Tuning an antibody against a phage head-tail adaptor

The target was a bacteriophage head-tail adaptor from Alphaproteobacteria, possibly a single domain of the full protein. The site combined strands bearing hydrophobic side chains with loops rich in acidic residues and prolines. Every structure and binding change described here came from computer prediction, and none was measured.

The target sequence: MSPVIDAGRLDQRLDHERPVETLDENGLMQVIWQPLGRLWAAVKVQGGQAAREAERPTARLSYALTLRSESDCIEGDRLHWKGRILDVVAVLPDGSDPRFIELLCSETRP

The starting antibody Fv: VH: EVQLLESGGGLVQPGGSLRLSCAASGFTFRRYSMSWVRQAPGKGLEWVSAIDRRGDSTYYADSVKGRFTISRDNSKNTLYLQMNSLRAEDTAVYYCAKGLYSFFYWGQGTLVTVSS VL: DIQMTQSPSSLSASVGDRVTITCRASQSFDWHFNWYQQKPGKAPKLLIYAISFLQSGVPSRFSGSGSGTDFTLTISSLQPEDFATYYCQQGNRFGTATFGQGTKVEIK

Computed backbone of the complex, before any changes:
Amino acid sequence: MSPVIDAGRLDQRLDHERPVETLDENGLMQVIWQPLGRLWAAVKVQGGQAAREAERPTARLSYALTLRSESDCIEGDRLHWKGRILDVVAVLPDGSDPRFIELLCSETRP
Amino acid sequence: EVQLLESGGGLVQPGGSLRLSCAASGFTFRRYSMSWVRQAPGKGLEWVSAIDRRGDSTYYADSVKGRFTISRDNSKNTLYLQMNSLRAEDTAVYYCAKGLYSFFYWGQGTLVTVSS
Amino acid sequence: DIQMTQSPSSLSASVGDRVTITCRASQSFDWHFNWYQQKPGKAPKLLIYAISFLQSGVPSRFSGSGSGTDFTLTISSLQPEDFATYYCQQGNRFGTATFGQGTKVEIK
């Protein structure tokens, strides 16, 4: 008996980080990436918006992630997956299955 | 269908206070960050404030920091903006918006007029 | 501080024209770059998020592109309902956002 949902096969491990803005001893603003632990998701490559400008060719891949709805992942968070850095660009509008949420993520090369 | 309905605007004297509310429906409110964006008559859009989904982090434009307080009540699906020490330059239509970095849905706005 | 400069501030065009609006950021921060449409007396409406993704219900004649500090909204064949003011907007980390000054598209 197979599960009803392929998106419910949340078999990809991601390490979850959140940016925290702090001040150093000199009063300068710093970004610290706070680890928030492991997330499990279904990951689909949505296609790339390749910014192949003459001066600065960059490959920006987009990913749709499906997570359980109780996950604590928000816009601005960062996810590490298979050596890639995925920026959470949007929490997409609610889908038909309330057990899950979908995120749009964009890869920016380190 | 996502709906955001602002209320609480009106005429107030400089130095006065108002509290704006935004009633949300058609989505799971507690999952999403929310923002306030304003537009002075005949002018462009200006971001005012944002709050994360749990209310743990709040953000303010420099022009309102210290005077405005954003809050939310997830049990009532309602976003709030407490505006104190109001000034003439705060006169604007105030929009409630769903999102933090991208504003996916907007209310119709509520007008705040700060005038003697 | 990020400044967003739109060009042009206004333009006149005919139905069927290809319209291009540009937006330049004073520094590049990322992928949180959006376009909005606003008609008089109405709330803004999201058209494009994350540079090039169309919001649900937005016609395919709208497209977004760009990278670094330069971004473009294109309307491939202008329709009567497209006469409006268009705003670019960048969100940065920690919840702040900046809008461009707007570009008014008028019927010729």
């Amino acid at each position: 008996m197979s599960p009803v949902i392929d998106a419910g096969r949340l078999d990809q491990r991601l390490d979850h980080e959140r940016p925290v803005e702090t001040l150093d001893e000199n009063g300068l603003m710093q970004v610290i990436w706070q680890p928030l632990g492991r997330l499990w998701a279904a990951v689909k490559v949505q296609g790339g918006q390749a910014a192949r400008e003459a001066e600065r060719p960059t490959a920006r891949l987009s990913y749709a992630l499906t997570l359980r709805s109780e996950s604590d992942c928000i816009e601005g968070d960062r996810l590490h997956w298979k050596g890639r850095i995925l920026d959470v660009v949007a929490v997409l509008p609610d889908g038909s299955d309330p057990r899950f949420i979908e995120l749009l993520c964009s890869e920016t090369r380190p | 269908e996502v709906q955001l309905l602002e209320s609480g605007g009106g005429l107030v004297q400089p130095g006065g206070s108002l509290r704006l509310s935004c009633a949300a429906s058609g989505f799971t409110f507690r999952r999403y960050s929310m923002s306030w964006v304003r537009q002075a008559p005949g002018k462009g859009l200006e971001w005012v404030s944002a709050i994360d989904r749990r209310g743990d982090s709040t953000y303010y434009a420099d022009s309102v920091k210290g005077r405005f307080t954003i809050s939310r009540d997830n049990s009532k699906n309602t976003l709030y903006l407490q505006m104190n020490s109001l000034r003439a330059e705060d006169t604007a239509v105030y929009y409630c918006a769903k999102g933090l970095y991208s504003f996916f849905y907007w209310g119709q706005g509520t007008l705040v007029t700060v005038s003697s | 501080d990020i400044q967003m400069t739109q060009s042009p501030s206004s333009l006149s065009a005919s139905v069927g024209d290809r319209v291009t609006i540009t937006c330049r950021a004073s520094q590049s921060f990322d992928w949180h770059f959006n376009w909005y449409q606003q008609k008089p007396g109405k709330a803004p409406k999201l058209l494009i998020y994350a540079i090039s993704f169309l919001q649900s219900g937005v016609p395919s004649r709208f497209s977004g592109s760009g990278s670094g500090t330069d971004f473009t909204l294109t309307i491939s064949s202008l329709q009567p309902e497209d006469f409006a003011t268009y705003y670019c907007q960048q969100g940065n980390r920690f919840g702040t956002a900046t809008f461009g000054q707007g570009t008014k598209v008028e019927i010729k």

Numbering runs sequentially along each chain. Antibody residues are marked heavy or light, and all others belong to the target. Each step was made on the working design, the best so far, and compared with it.

The first step changed heavy Tyr32 to Arg and heavy Ser33 to His, both in CDR-H1. The tyrosine lay against Val91 and hydrogen-bonded to Asp94 and the backbone of Leu92 and Asp94, while the serine grazed Glu75. The starting design was predicted to remain the better binder. The variant could not be placed reliably on the target. Losing the ring or crowding its neighbor could each have been responsible.

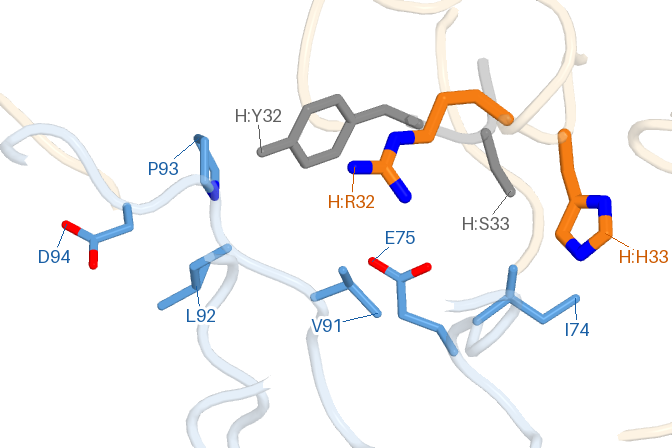
Heavy Tyr32 to Arg and heavy Ser33 to His near Glu75, Val91 and Asp94, with old side chains gray, new ones orange and target residues blue. Dashes in these pictures mark polar contacts in a single prediction; only those that persist from model to model count as bonds in the text.

Next, heavy Tyr32 to Asn was paired with light Arg93 to Lys. The arginine, in CDR-L3, rested on Trp33 and formed a salt bridge with Asp87. Edited this way, the antibody was expected to bind less strongly, and its position was again uncertain. Both setbacks had removed Tyr32, suggesting that its mix of packing and hydrogen bonding mattered, though it was never changed alone.

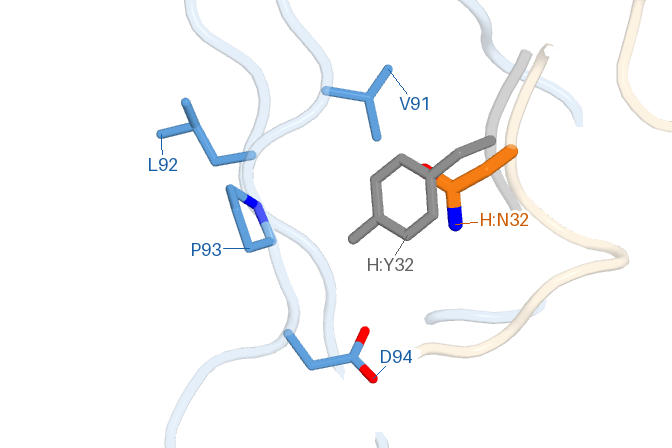
Heavy Tyr32 to Asn beside Val91, Leu92, Pro93 and Asp94.

In CDR-H3, heavy Gly99 to Ile came with heavy Tyr105 to Arg. The old residues only brushed Glu75 and Pro93, respectively. Together the substitutions compromised predicted affinity and left no dependable model of the complex. Such faint contacts explain little, although a branched side chain in place of glycine may have distorted the loop.

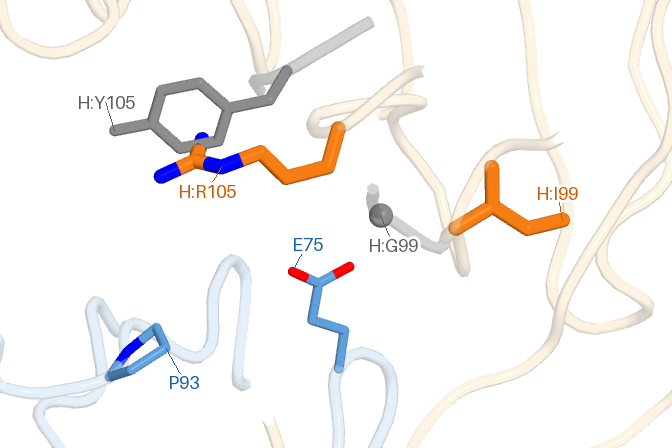
Heavy Tyr105 to Arg and heavy Gly99 to Ile, with Pro93 and Glu75.

Heavy Arg31 to Glu was then combined with light Phe94 to Trp. The arginine made a salt bridge with Asp94, bonded to the Pro98 backbone and leaned on Ile101. The phenylalanine, in CDR-L3, covered Pro19, Val20, Glu21 and Val31. The computed call was worse, with no trustworthy binding arrangement. Glutamate may have repelled Asp94, or tryptophan may have been too bulky.

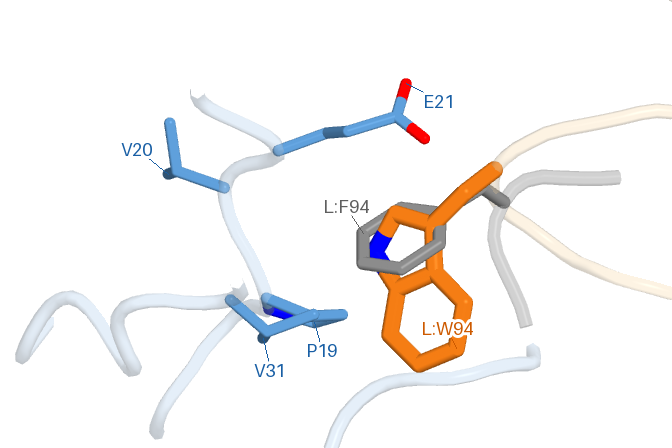
Light Phe94 to Trp beside Pro19, Val20, Glu21 and Val31.

Light Phe94 to Tyr, made alone, added just a hydroxyl to the ring on that patch. The working design was predicted to keep its lead, and the variant's placement was unresolved. The mostly nonpolar patch may have offered the hydroxyl neither room nor a partner.

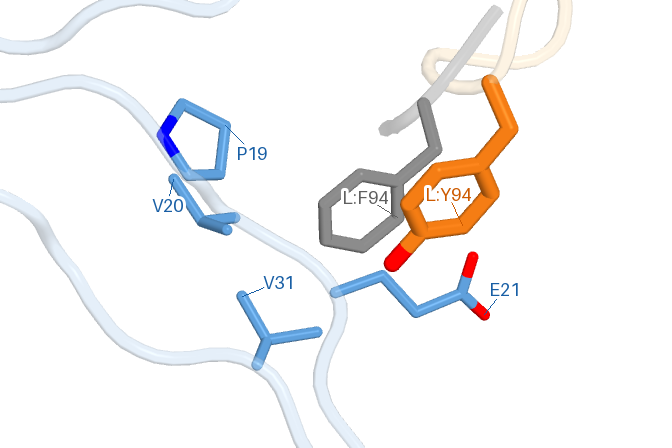
Light Phe94 to Tyr with Pro19, Val20, Glu21 and Val31.

Light Phe94 to Glu exchanged the same ring for a carboxylate. This antibody was expected to bind more weakly, and it too lacked a convincing fit. It probably gave up hydrophobic packing while bringing a like charge toward Glu21.

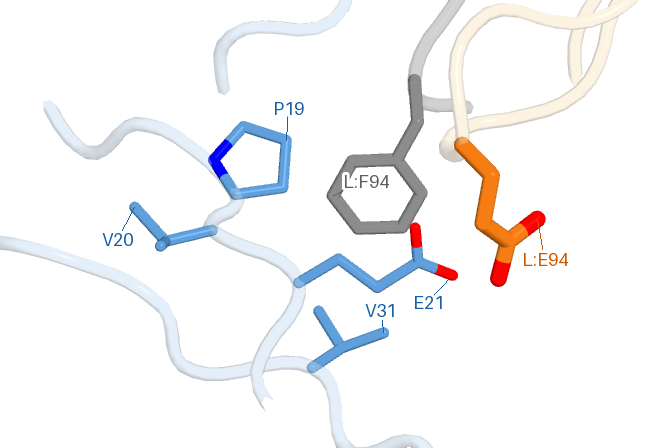
Light Phe94 to Glu, laid onto the earlier design's pose, near Pro19, Val20, Glu21 and Val31.

Heavy Arg31 to Ser shortened the CDR-H1 side chain that reached Asp94, Pro98 and Ile101. Predicted affinity improved greatly, and this became the working design. The serine merely skimmed Ser69, Val91 and Ile101, but other residues shifted. Heavy Thr28 settled on Pro98, heavy Lys98 met Pro93, and heavy Arg53 bonded to the Cys73 backbone. Heavy Thr28 and Tyr32 gave up hydrogen bonds to Asp94. A small, neutral residue seems to have let the heavy chain seat better, which was worth more than the salt bridge.

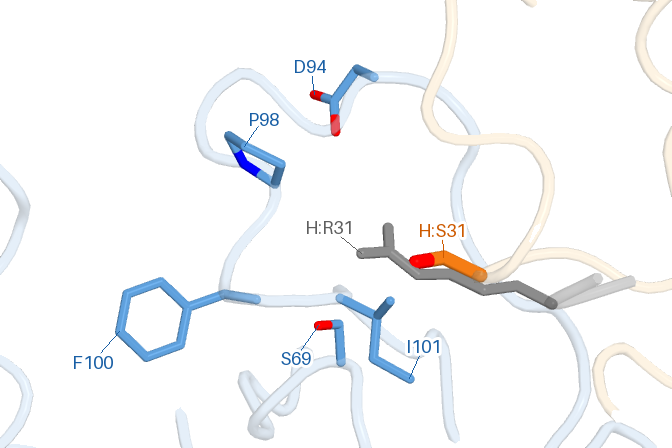
Heavy Arg31 to Ser among Ser69, Asp94, Pro98 and Ile101.

Light Arg93 to His followed, at a position that now only grazed Val31 and Trp33. The model's verdict was worse. Histidine did pack against Trp33, but heavy Lys98 lost its contact with Pro93. The local gain may not have paid for a shift elsewhere.

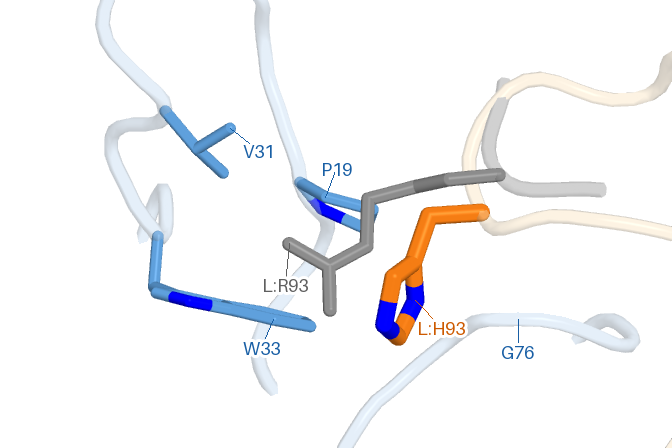
Light Arg93 to His near Pro19, Val31 and Trp33.

Light His32 to Ala trimmed a CDR-L1 residue that pressed on Val89 and hydrogen-bonded to its backbone. The variant was predicted to roughly match the working design and was not kept. Alanine scarcely reached Val89, and contacts with Asp72, Glu75 and Asp87 were lost elsewhere. However, light Arg93 picked up Pro19 and a salt bridge to Asp87, and heavy Arg53 bonded to the Ser69 backbone. These exchanges plausibly cancelled out.

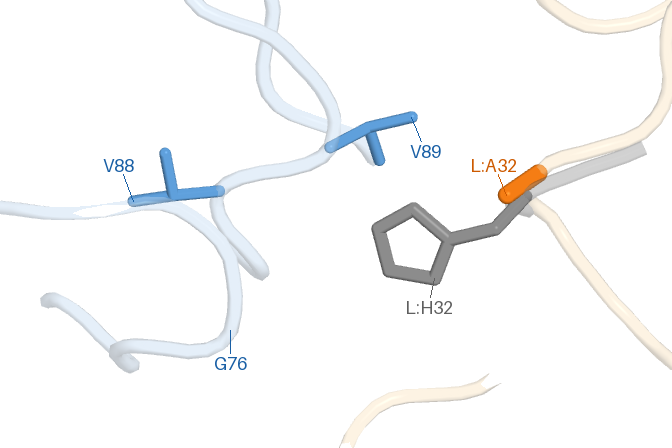
Light His32 to Ala beside Gly76, Val88 and Val89.

Heavy Phe104 to Asp and light Phe94 to Leu removed a ring from each chain. The heavy one lay on Ala90 and Pro93, and the light one on the patch around Pro19. The edited antibody was expected to bind far less strongly, and no reliable complex emerged. Putting a charge against nonpolar residues while shrinking another hydrophobic contact was probably costly, but the blame could not be divided.

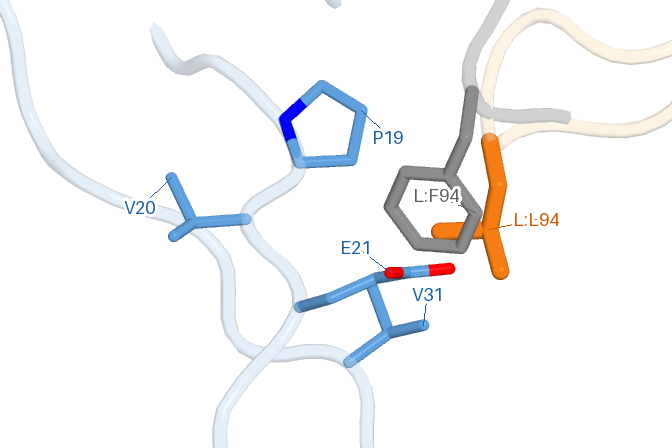
Light Phe94 to Leu with Pro19, Val20, Glu21 and Val31.

The next step joined heavy Leu100 to Ile with light Asp30 to Asn. The leucine packed against Glu75 and bonded to it through its own backbone, while the aspartate formed a salt bridge with Arg60. Computed affinity fell sharply. Isoleucine kept the packing without the hydrogen bond, and asparagine made no lasting contact, although light Arg93 gained Val31. Either lost polar interaction could have contributed.

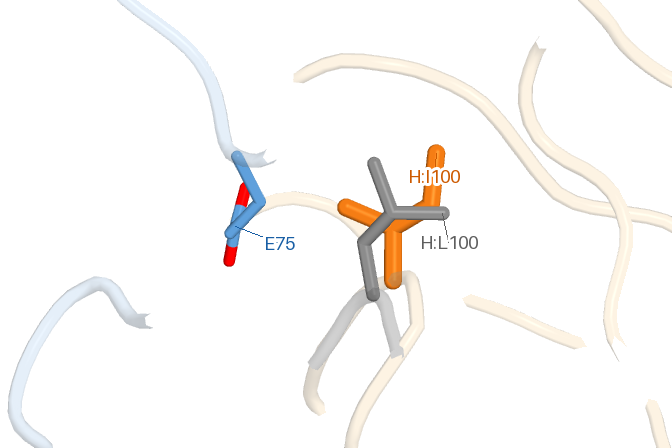
Heavy Leu100 to Ile next to Glu75.

Light Asp30 to Asn was also tried with heavy Gly99 to Thr, altering Arg60's partner and the glycine that brushed Glu75. The prediction was far worse, with the antibody's position in doubt. Both large drops involving Asn30 pointed to a role for the negative charge, but each also carried a beta-branched substitution in CDR-H3.

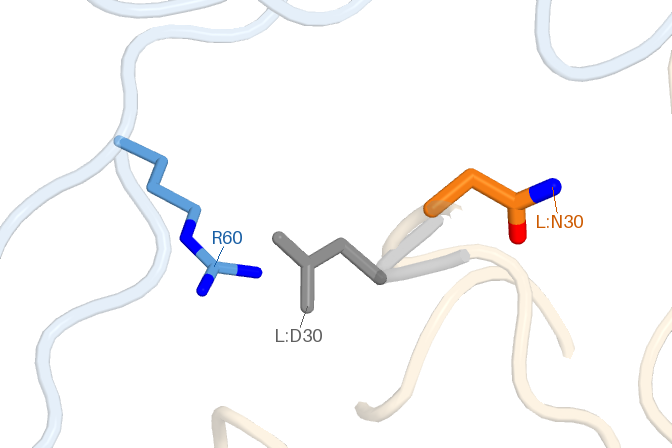
Light Asp30 to Asn, laid onto the earlier design's pose, with Arg60.

Heavy Tyr59 to Arg changed a CDR-H2 residue at the fringe of Ile74. The working design was predicted to stay ahead. Arginine found no stable partner. Light Asp30 gained a backbone bond to Arg60, but heavy Thr28 left Pro98 and heavy Arg54 lost a bond to the Glu70 backbone. The cost appeared to be indirect.

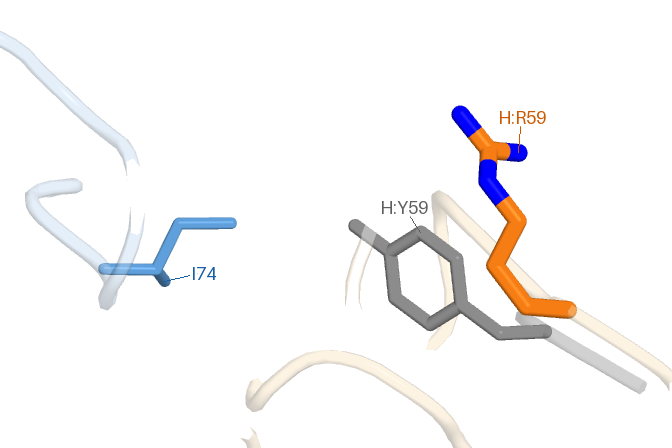
Heavy Tyr59 to Arg near Ile74.

Light Ile51 to Leu reshaped a CDR-L2 side chain in faint contact with Gln49 and Arg60. The antibody was expected to bind about as strongly, so the working design stood. Leucine still grazed Arg60, and a conservative swap at the rim probably had little to disturb.

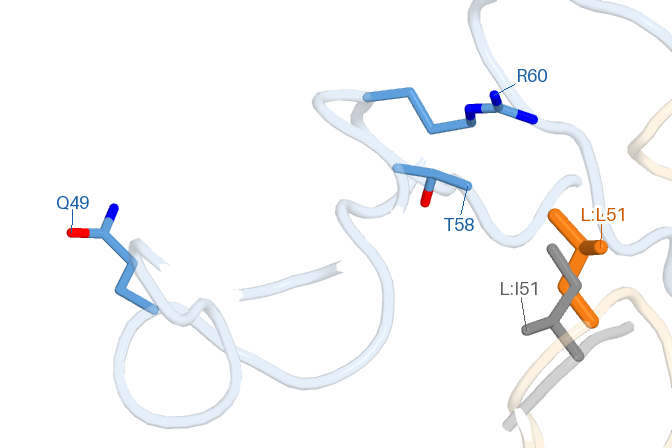
Light Ile51 to Leu with Gln49, Thr58 and Arg60.

Heavy Tyr105 to Phe took the hydroxyl from a ring that by now rested on Pro93. Predicted affinity was essentially conserved, and the substitution was not carried forward. Phenylalanine kept that packing, though heavy Lys98 slipped off the proline. The ring apparently did most of the work here.

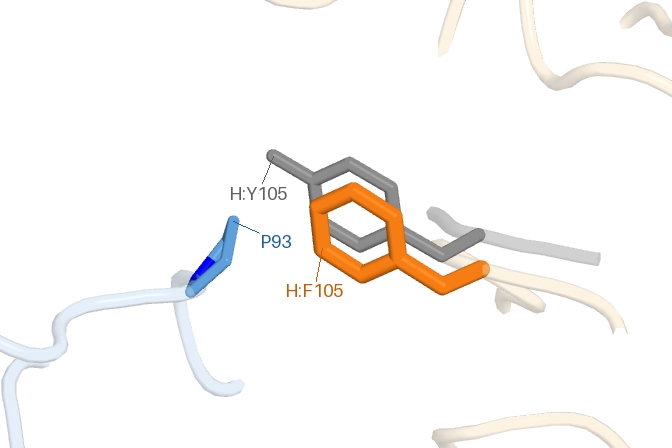
Heavy Tyr105 to Phe beside Pro93.

Heavy Thr28 to Met lengthened the residue lying on Pro98. The modelled result was worse. Methionine still met the proline and light Arg93 gained Pro19, so the contacts did not explain the decline.

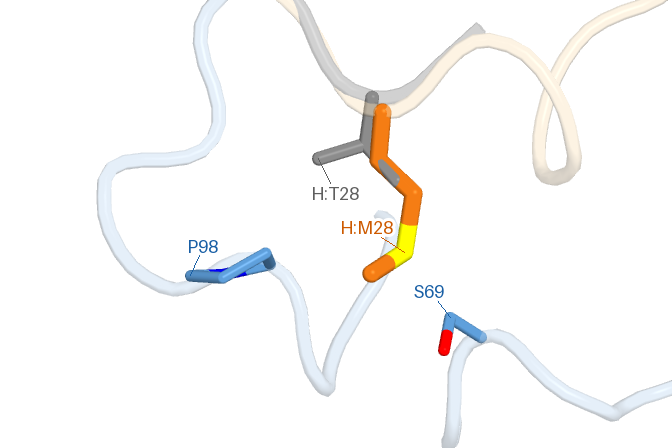
Heavy Thr28 to Met near Ser69 and Pro98.

Heavy Ser102 to Val was paired with light Phe53 to Asn. The serine, in CDR-H3, had no steady target contact, while the phenylalanine, in CDR-L2, lay against Leu104. The variant was predicted to outperform the working design and replaced it. Valine lightly touched Val89 and Ala90, and asparagine only just reached Leu104. Hydrogen bonds from heavy Leu100 to Glu75, light Trp31 to Asp87 and light His32 to Val89 disappeared. Valine may have suited the nonpolar strand, but the contacts hardly account for the gain, and neither substitution was tested alone.

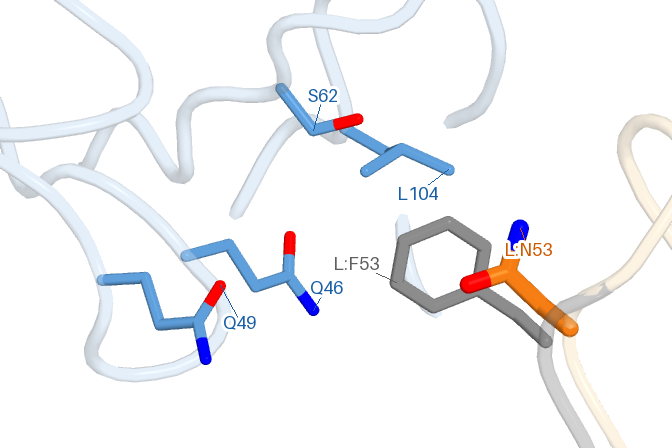
Light Phe53 to Asn with Gln46, Gln49, Ser62 and Leu104.

That design was the best overall, carrying heavy Arg31 to Ser, heavy Ser102 to Val and light Phe53 to Asn. It was predicted to bind far better than the start, with a confidently modelled interface.

The final sequence: VH: EVQLLESGGGLVQPGGSLRLSCAASGFTFRSYSMSWVRQAPGKGLEWVSAIDRRGDSTYYADSVKGRFTISRDNSKNTLYLQMNSLRAEDTAVYYCAKGLYVFFYWGQGTLVTVSS VL: DIQMTQSPSSLSASVGDRVTITCRASQSFDWHFNWYQQKPGKAPKLLIYAISNLQSGVPSRFSGSGSGTDFTLTISSLQPEDFATYYCQQGNRFGTATFGQGTKVEIK

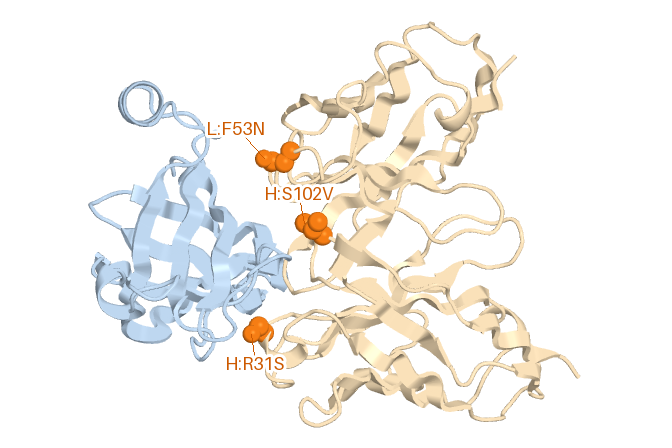
The final complex, with the target pale blue, the antibody pale orange and side chains that differ from the start as orange spheres.

For this target, the predictions favor aromatic rings on the exposed nonpolar surfaces. Light Phe94 covered the patch around Pro19 and Val31, while heavy Tyr32, Phe104 and Tyr105 gathered around Ala90, Val91 and Pro93, with Phe serving equally at heavy 105. Light Trp31 on Val89 and light Tyr49 on Leu92 and Leu104 extended the packing, though neither was varied. Polar contacts held the loop from Ser69 to Glu75, through heavy Arg53 on its backbone, heavy Arg54 on Asp72 and heavy Ser33 on Glu75.

The predictions also favor a small, neutral residue at heavy 31, and Val at heavy 102 together with Asn at light 53. They argue for keeping heavy Thr28, heavy Tyr59 and light Arg93, and more tentatively heavy Gly99, heavy Leu100 and light Asp30, which were changed only in pairs. Light 32 and 51 tolerated the swaps tried. The main things to avoid are a hydroxyl or charge at light 94, polar replacements for the rings around Pro93, and the assumption that every salt bridge is worth keeping.